Tuning a nanobody against an SRPBCC family protein from Frankia

The target, a Frankia SRPBCC family protein: MGDVASSRRHVWVEAAAERVWALVGDPGAIAAWFPSIVACEMSGSTRTCTLRSGEVVAEEIITVDDALMRLQYRIVRGIDVESHLGTVDVIPDGNHRCLVLYATDVRPDDLAGPLGTSVERALDLLAERFEQPSTRPD

The starting binder, a 117-residue nanobody: QVQLVESGGGLVQPGGSLRLSCAASRSLSSGTMMGWYRQAPGKERESVASHYGSGSTLYADSVKGRFTISRDNAKNTVYLQMNSLKPEDTAVYYCTTFDFVAFEYSWGQGTQVTVSS

Backbone model:
Amino acid sequence: MGDVASSRRHVWVEAAAERVWALVGDPGAIAAWFPSIVACEMSGSTRTCTLRSGEVVAEEIITVDDALMRLQYRIVRGIDVESHLGTVDVIPDGNHRCLVLYATDVRPDDLAGPLGTSVERALDLLAERFEQPSTRPD
Amino acid sequence: QVQLVESGGGLVQPGGSLRLSCAASRSLSSGTMMGWYRQAPGKERESVASHYGSGSTLYADSVKGRFTISRDNAKNTVYLQMNSLKPEDTAVYYCTTFDFVAFEYSWGQGTQVTVSS
Repeated sequence: MGDVASSRRHVWVEAAAERVWALVGDPGAIAAWFPSIVACEMSGSTRTCTLRSGEVVAEEIITVDDALMRLQYRIVRGIDVESHLGTVDVIPDGNHRCLVLYATDVRPDDLAGPLGTSVERALDLLAERFEQPSTRPD
Repeated sequence: QVQLVESGGGLVQPGGSLRLSCAASRSLSSGTMMGWYRQAPGKERESVASHYGSGSTLYADSVKGRFTISRDNAKNTVYLQMNSLKPEDTAVYYCTTFDFVAFEYSWGQGTQVTVSS
């Protein structure tokens, strides 16, 4: 049995923290920004996600803290892990930018790297979502 | 998707043993779990055993101590040694992979295991 391992990924988002938190802090909206998840339903604190490959994954929402801008969740069914905790934080930097951190704590420990890679892709797409066309060079 | 082919199922008496094999059509990354699920008639599919690229394994409580999963990376094959079989182990056993980078499953066609006298 390996130790719990962590990964942490981050992205700078060119938007106010509150705008970004309105999306990532809504547990039921994960399909809007996490590329492998095509549908999501909430029932109480349970988030049921459908993967692009068609399978259903159940997750428990542990924390939604609007003051901290922190969301935490666990995978509880549909993916074989011994334990899992995902943490998303949005940290303001003025009124026009924020830092999004996404950490994964997982057992077995060799999953931290691969999950970090999956999360990094999601964060890159999240940041692109808040870029406006008029801010790009043409 | 990777193609997965199971073999080794059959009819066995209680207390007997079987060894299932599952060959993948190509090499799998270290971020890919190979494992076994089973589905008995009228029941939902359930996880049995999982093998991660580093050698870590997970087992359902109902099979711990009786089943052993192993993986031969040179042959792209996972095995399930099933000992002390019980009638409750009767099910179709599916080989599966889960790619933690792509966040995507692949499934075999299944192999029947029947434990009865």

Residues are numbered sequentially along each chain, not by an antibody scheme. Every structure and binding effect here is computed rather than measured.

The site on the target combines a hydrophobic patch (L51, I79, V81, L111, P114 and L115) with the acidic residues E55, D80 and D110. The nanobody covers the patch with its third binding loop, CDR3, using F98, F100, V101, F103 and Y105. Its second loop, CDR2, reaches target D80, P108 and D110. From its framework, Y37 and S47 hydrogen bond to target D80, and W107 to target E55. Each mutant edits the binder and is compared with the baseline, the best design so far.

We begin with S to R at position 54, E to Q at position 104 and Y to D at position 105. S54 hydrogen bonds to target D110, and E104 grazes target S53. Y105 rests on target L51, E55 and G78, with hydrogen bonds to S53 and G78. The predicted effect on binding, judged against the baseline, is a reduction. The nanobody docks differently, with R54 pairing with target D66 and D105 with target R19. Replacing a ring with an acid beside target E55 plausibly disfavors the original pose.

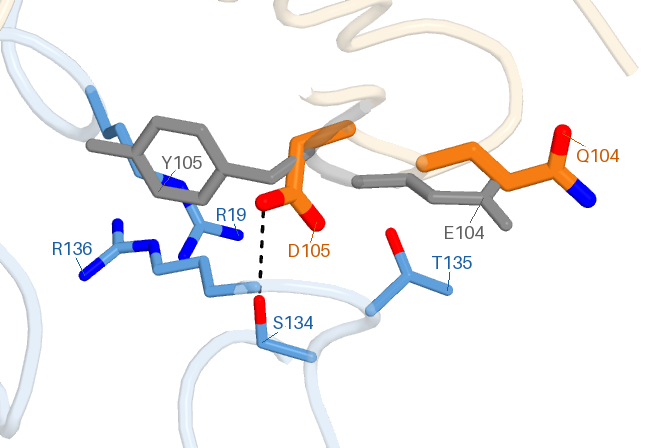
Y to D at position 105 and E to Q at position 104 near target R19 and T135, with the old binder laid onto the new pose (old side chains gray, new ones orange, target residues blue). In every panel, a dashed line is a polar contact in that particular model; only those that persist from model to model count as bonds in the text.

Next come Y to D at position 52 and G to K at position 53. Y52 lies against target P108 and L111 and hydrogen bonds to the backbone of D80, while G53 just brushes target D110. This mutant is predicted to associate far less readily than the baseline. No reliable pose emerges, so there are no new contacts to read. Losing the ring and adding an acid near the target's aspartates may both hurt.

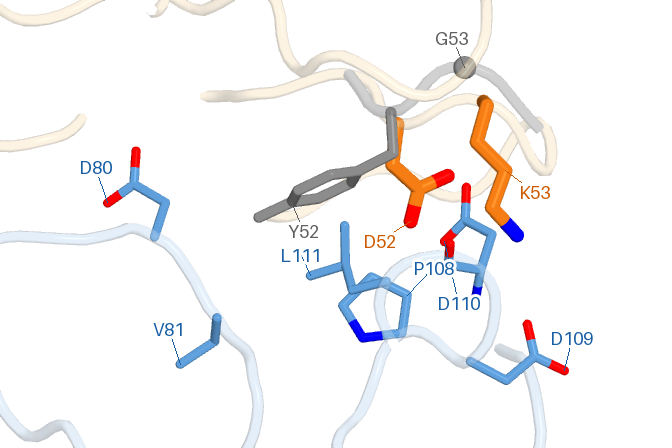
Y to D at position 52 and G to K at position 53, laid onto the baseline pose beside target D80, P108, D110 and L111.

Another mutant combines G to F at position 31, F to T at position 103 and Y to R at position 105. G31, in CDR1, skims target P114. F103 sits on target L51, I79 and L115, and Y105 covers target L51, E55 and G78. I'd call this set a predicted loser for binding. F31 meets target P114, T103 touches target L51 and S53, and R105 forms salt bridges with target E55 and D80. Those charge pairs apparently don't repay the lost hydrophobic contact, which includes binder F100 lifting off target V81 and L115.

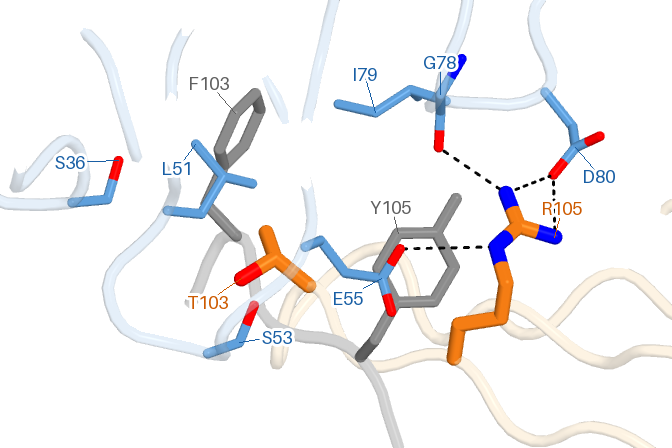
Y to R at position 105 and F to T at position 103, with target L51, S53, E55 and D80.

Now take F to S at position 98 and A to Y at position 102. F98 presses on target I79, and A102 hardly reaches target S36. Given these edits, the mutant is expected to fall far short of the baseline in binding. It cannot be placed on the target with confidence. Serine is probably too small and polar to cover target I79, though the two edits aren't separated here.

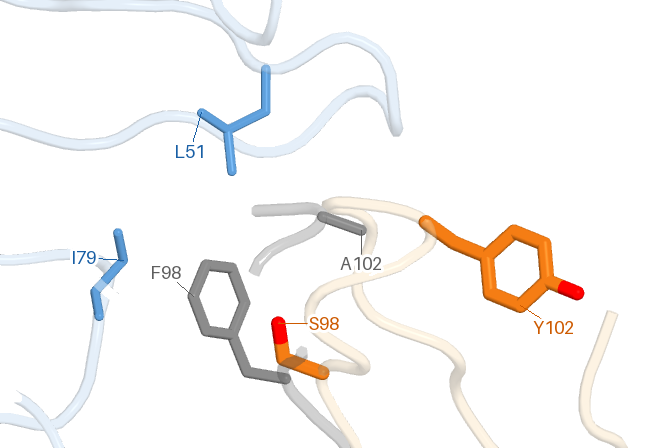
F to S at position 98 and A to Y at position 102, laid onto the baseline pose by target L51 and I79.

The next pair is S to N at position 50 and F to Q at position 100. S50 hydrogen bonds to target D80, while F100 nestles among target I79, V81, L111 and L115. This mutant is modelled as binding much less tightly than the baseline. Its pose is unresolved, but a polar amide seems a poor match for that oily patch.

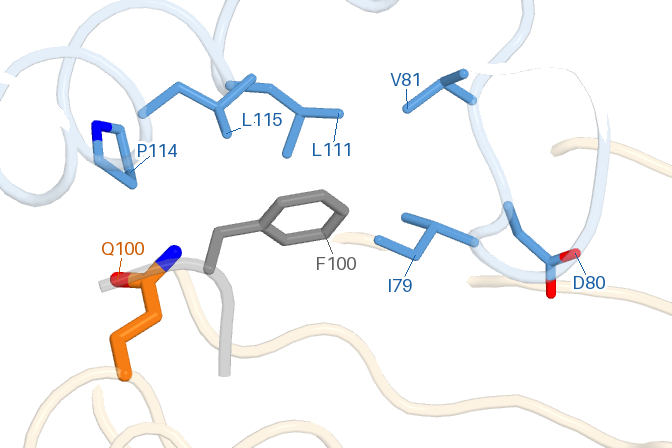
F to Q at position 100, laid onto the baseline pose among target I79, V81, L111 and L115.

Then comes L to N at position 58 with F to I at position 100. L58 leans on target V81 and E82, at the edge of the patch that binder F100 occupies. By prediction, this mutant should bind far less tightly than the baseline. Again there is no trustworthy pose. Branched isoleucine may lack the ring's reach, or the loss of L58 may be to blame.

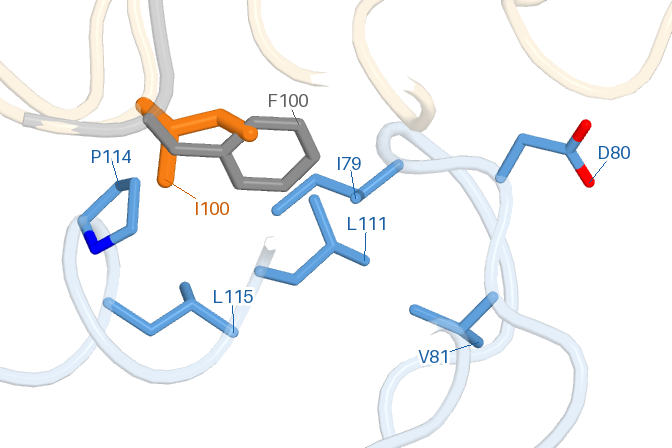
F to I at position 100, with target I79, V81, L111 and L115.

Consider S to L at position 56 and Y to N at position 105. S56 touches target P108, and Y105 spans target L51, E55 and G78. The computed effect on binding is a large reduction from the baseline. L56 still touches target P108, and N105 hydrogen bonds to target S53 and E55 but leaves L51 and G78. Polar contacts seem a poor substitute for the tyrosine ring, although the leucine may share the blame.

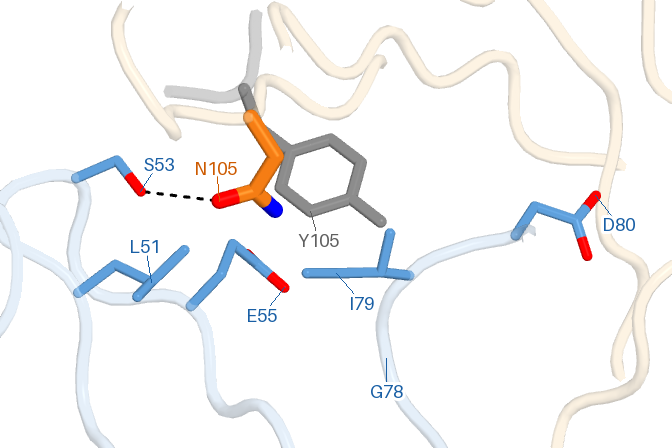
Y to N at position 105, with target L51, S53, E55 and G78.

Still on the starting design, we have S to I at position 50 and A to D at position 102. S50 offers its hydroxyl to target D80, and A102 sits at the fringe of target S36. The mutant is predicted to associate more readily than the baseline, and it becomes the new baseline. I50 rests against target D80 without the hydrogen bond. Backbone hydrogen bonds now link D102 to target S36 and binder V101 to target S118. A better seated CDR3 may outweigh a few contacts lost elsewhere, but neither edit can take sole credit.

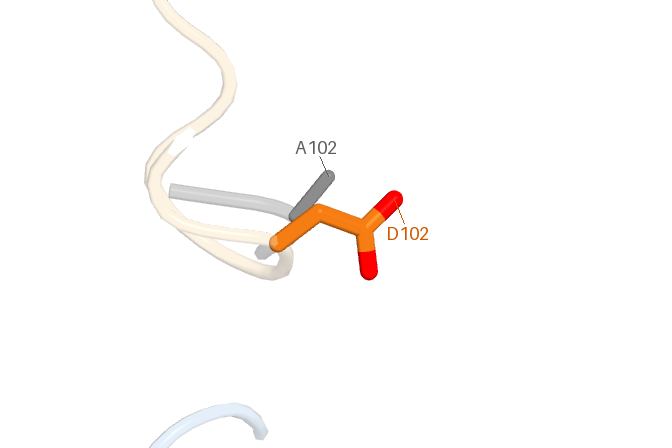
A to D at position 102, with no target residue near enough to draw.

With I50 and D102 carried forward, the edits are G to T at position 31, F to Y at position 100 and D to E at position 102. G31 skims target P114, F100 fills the hydrophobic patch, and D102 has its backbone bond to target S36. I'd call the trio neutral for predicted binding, so the baseline stays. T31 meets target P114, Y100 keeps most of the ring's packing and bonds to the backbone of target D80, and E102 forms a salt bridge with target R121. Losses elsewhere, including binder Y105's bond to target S53, may cancel these gains.

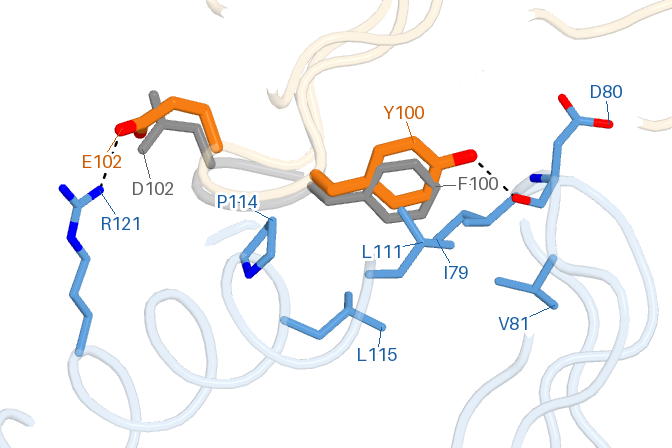
F to Y at position 100 and D to E at position 102, with target I79, D80, L111, L115 and R121.

The same residues, with the same contacts, now change differently: G to Y at position 31, F to M at position 100 and D to Y at position 102. Given these edits, the mutant is expected to roughly equal the baseline in binding, and it is not kept. Y31 lies on target P114, M100 on target L111, P114 and L115, and Y102 along target R121. Long, flexible methionine appears able to do much of the ring's hydrophobic work.

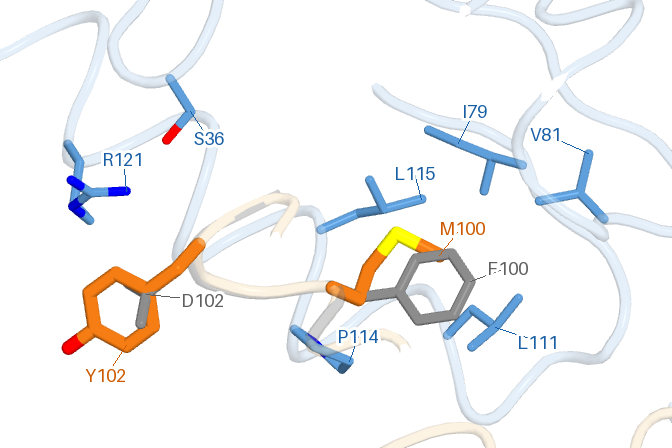
F to M at position 100 and D to Y at position 102, with target S36, L111, P114, L115 and R121.

Next are S to Q at position 54 and F to A at position 103. S54 hydrogen bonds to target D110, and F103 contacts target I79 and L115. This mutant is modelled as binding about as tightly as the baseline, which stands. Both new side chains make only glancing contact, but binder S56 picks up target D110 and binder F98 reaches target L51. The neighbors seem to compensate, suggesting that the ring at 103 is dispensable.

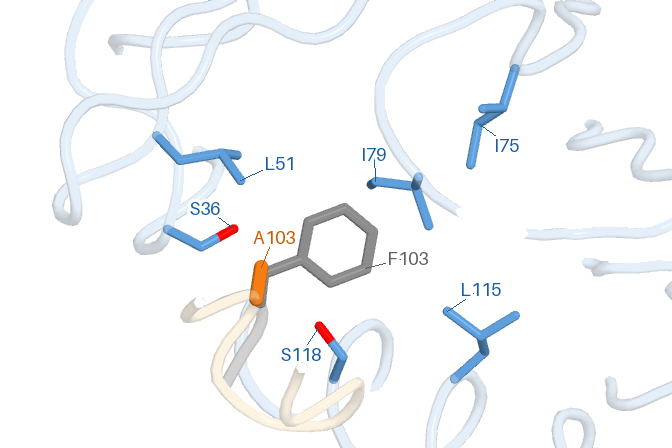
F to A at position 103, with target S36, L51, I79 and L115.

Another mutant has G to L at position 31, M to N at position 33 and D to Y at position 102. G31 grazes target P114, M33 lies against target D80, and D102 bonds to target S36. The prediction is that it should bind far less tightly than the baseline. L31 meets target P114 and Y102 keeps the backbone bond, but N33 leaves target D80, and binder F100 slips off target I79 and V81. Since Y102 was tolerated in an earlier mutant, the CDR1 edits may be what shifts F100.

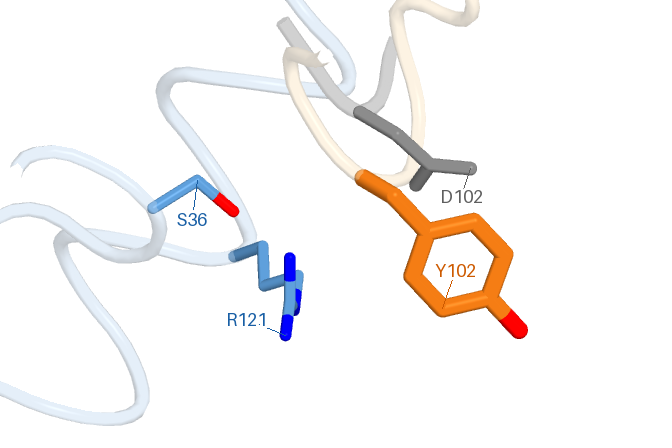
D to Y at position 102, with target S36 and R121.

In CDR2, take S to G at position 54 and S to N at position 56. S54 bonds to target D110, and S56 touches target P108. The predicted effect on binding is an improvement, and both edits join the baseline. G54 makes a backbone hydrogen bond to target D110. N56 stays on target P108 while hydrogen bonding to D109 and D110, and binder Y52 also settles against target D110. The amide likely suits this acidic edge, and glycine may help the loop fit around it.

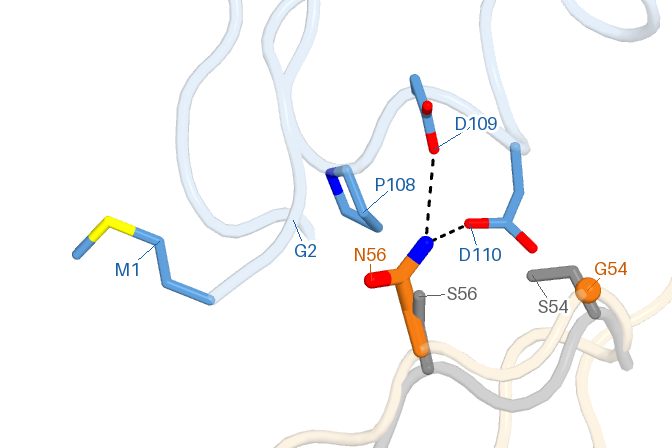
S to N at position 56 and S to G at position 54, with target P108, D109 and D110.

In CDR3, the edits are F to M at position 98, F to Y at position 100 and E to Y at position 104. F98 now covers target L51 and I79, F100 sits on target I79, V81, L111 and L115, and E104 grazes target S53. I'd call this a loser for predicted binding, by a wide margin. Y104 rests on target S53, but M98 scarcely reaches the target, and Y100 contacts only target L111 and P114. Tyrosine at 100 was tolerated before, so losing the F98 ring, and with it the cover over target I79, is the likelier cause.

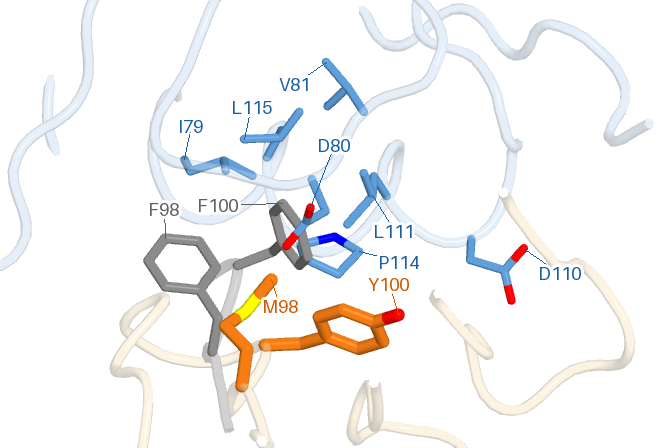
F to Y at position 100 and F to M at position 98, with target I79, L111, P114 and L115.

Now combine M to S at position 33, G to K at position 54 and F to L at position 103. M33 touches target D80, G54 bonds to target D110, and F103 lies on target I79, L115 and S118. Given these edits, the mutant is expected to surpass the baseline in binding, and all three are kept. S33 has no lasting contact. K54 retains the backbone bond and lies against target D110, while L103 moves to target F34 and S36. Positive charge near the acidic edge and a better fitting leucine may both help, but their shares are unknown.

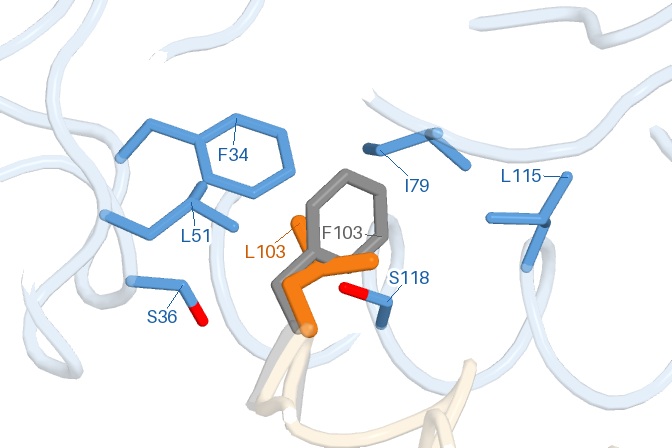
F to L at position 103, with target F34, S36, I79 and L115.

That mutant is the best overall, carrying S33, I50, K54, N56, D102 and L103. It is predicted to bind far better than the start, with a confidently modelled interface.

Its sequence: QVQLVESGGGLVQPGGSLRLSCAASRSLSSGTSMGWYRQAPGKERESVAIHYGKGNTLYADSVKGRFTISRDNAKNTVYLQMNSLKPEDTAVYYCTTFDFVDLEYSWGQGTQVTVSS

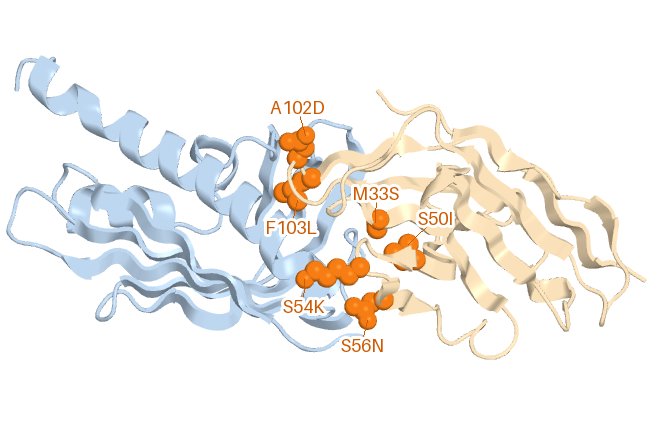
The whole final complex, with the target pale blue, the binder pale orange and the side chains that differ from the start as orange spheres.

So what does this target want? The predictions favor large hydrophobic side chains over its L51, I79, L111 and L115. On the binder, that means F98, Y105 and a ring or methionine at 100. Every mutant that replaces F98 or Y105 fares worse, though always alongside other edits. Around the patch, they favor hydrogen bond donors facing the target's acids: binder Y37 and S47 for target D80, binder W107 for target E55, and binder N56 and the nearby backbone for target D109 and D110. Binder Y52 links the two regions. Position 102 keeps its backbone bond with several side chains, with D102 also pairing with target R121 in the final design, while 103 accepts leucine and 50 accepts isoleucine.

The predictions argue against trading the rings at binder positions 52, 98, 100 and 105 for small, polar or charged side chains, and against expecting a new salt bridge or hydrogen bond to make up for that lost packing.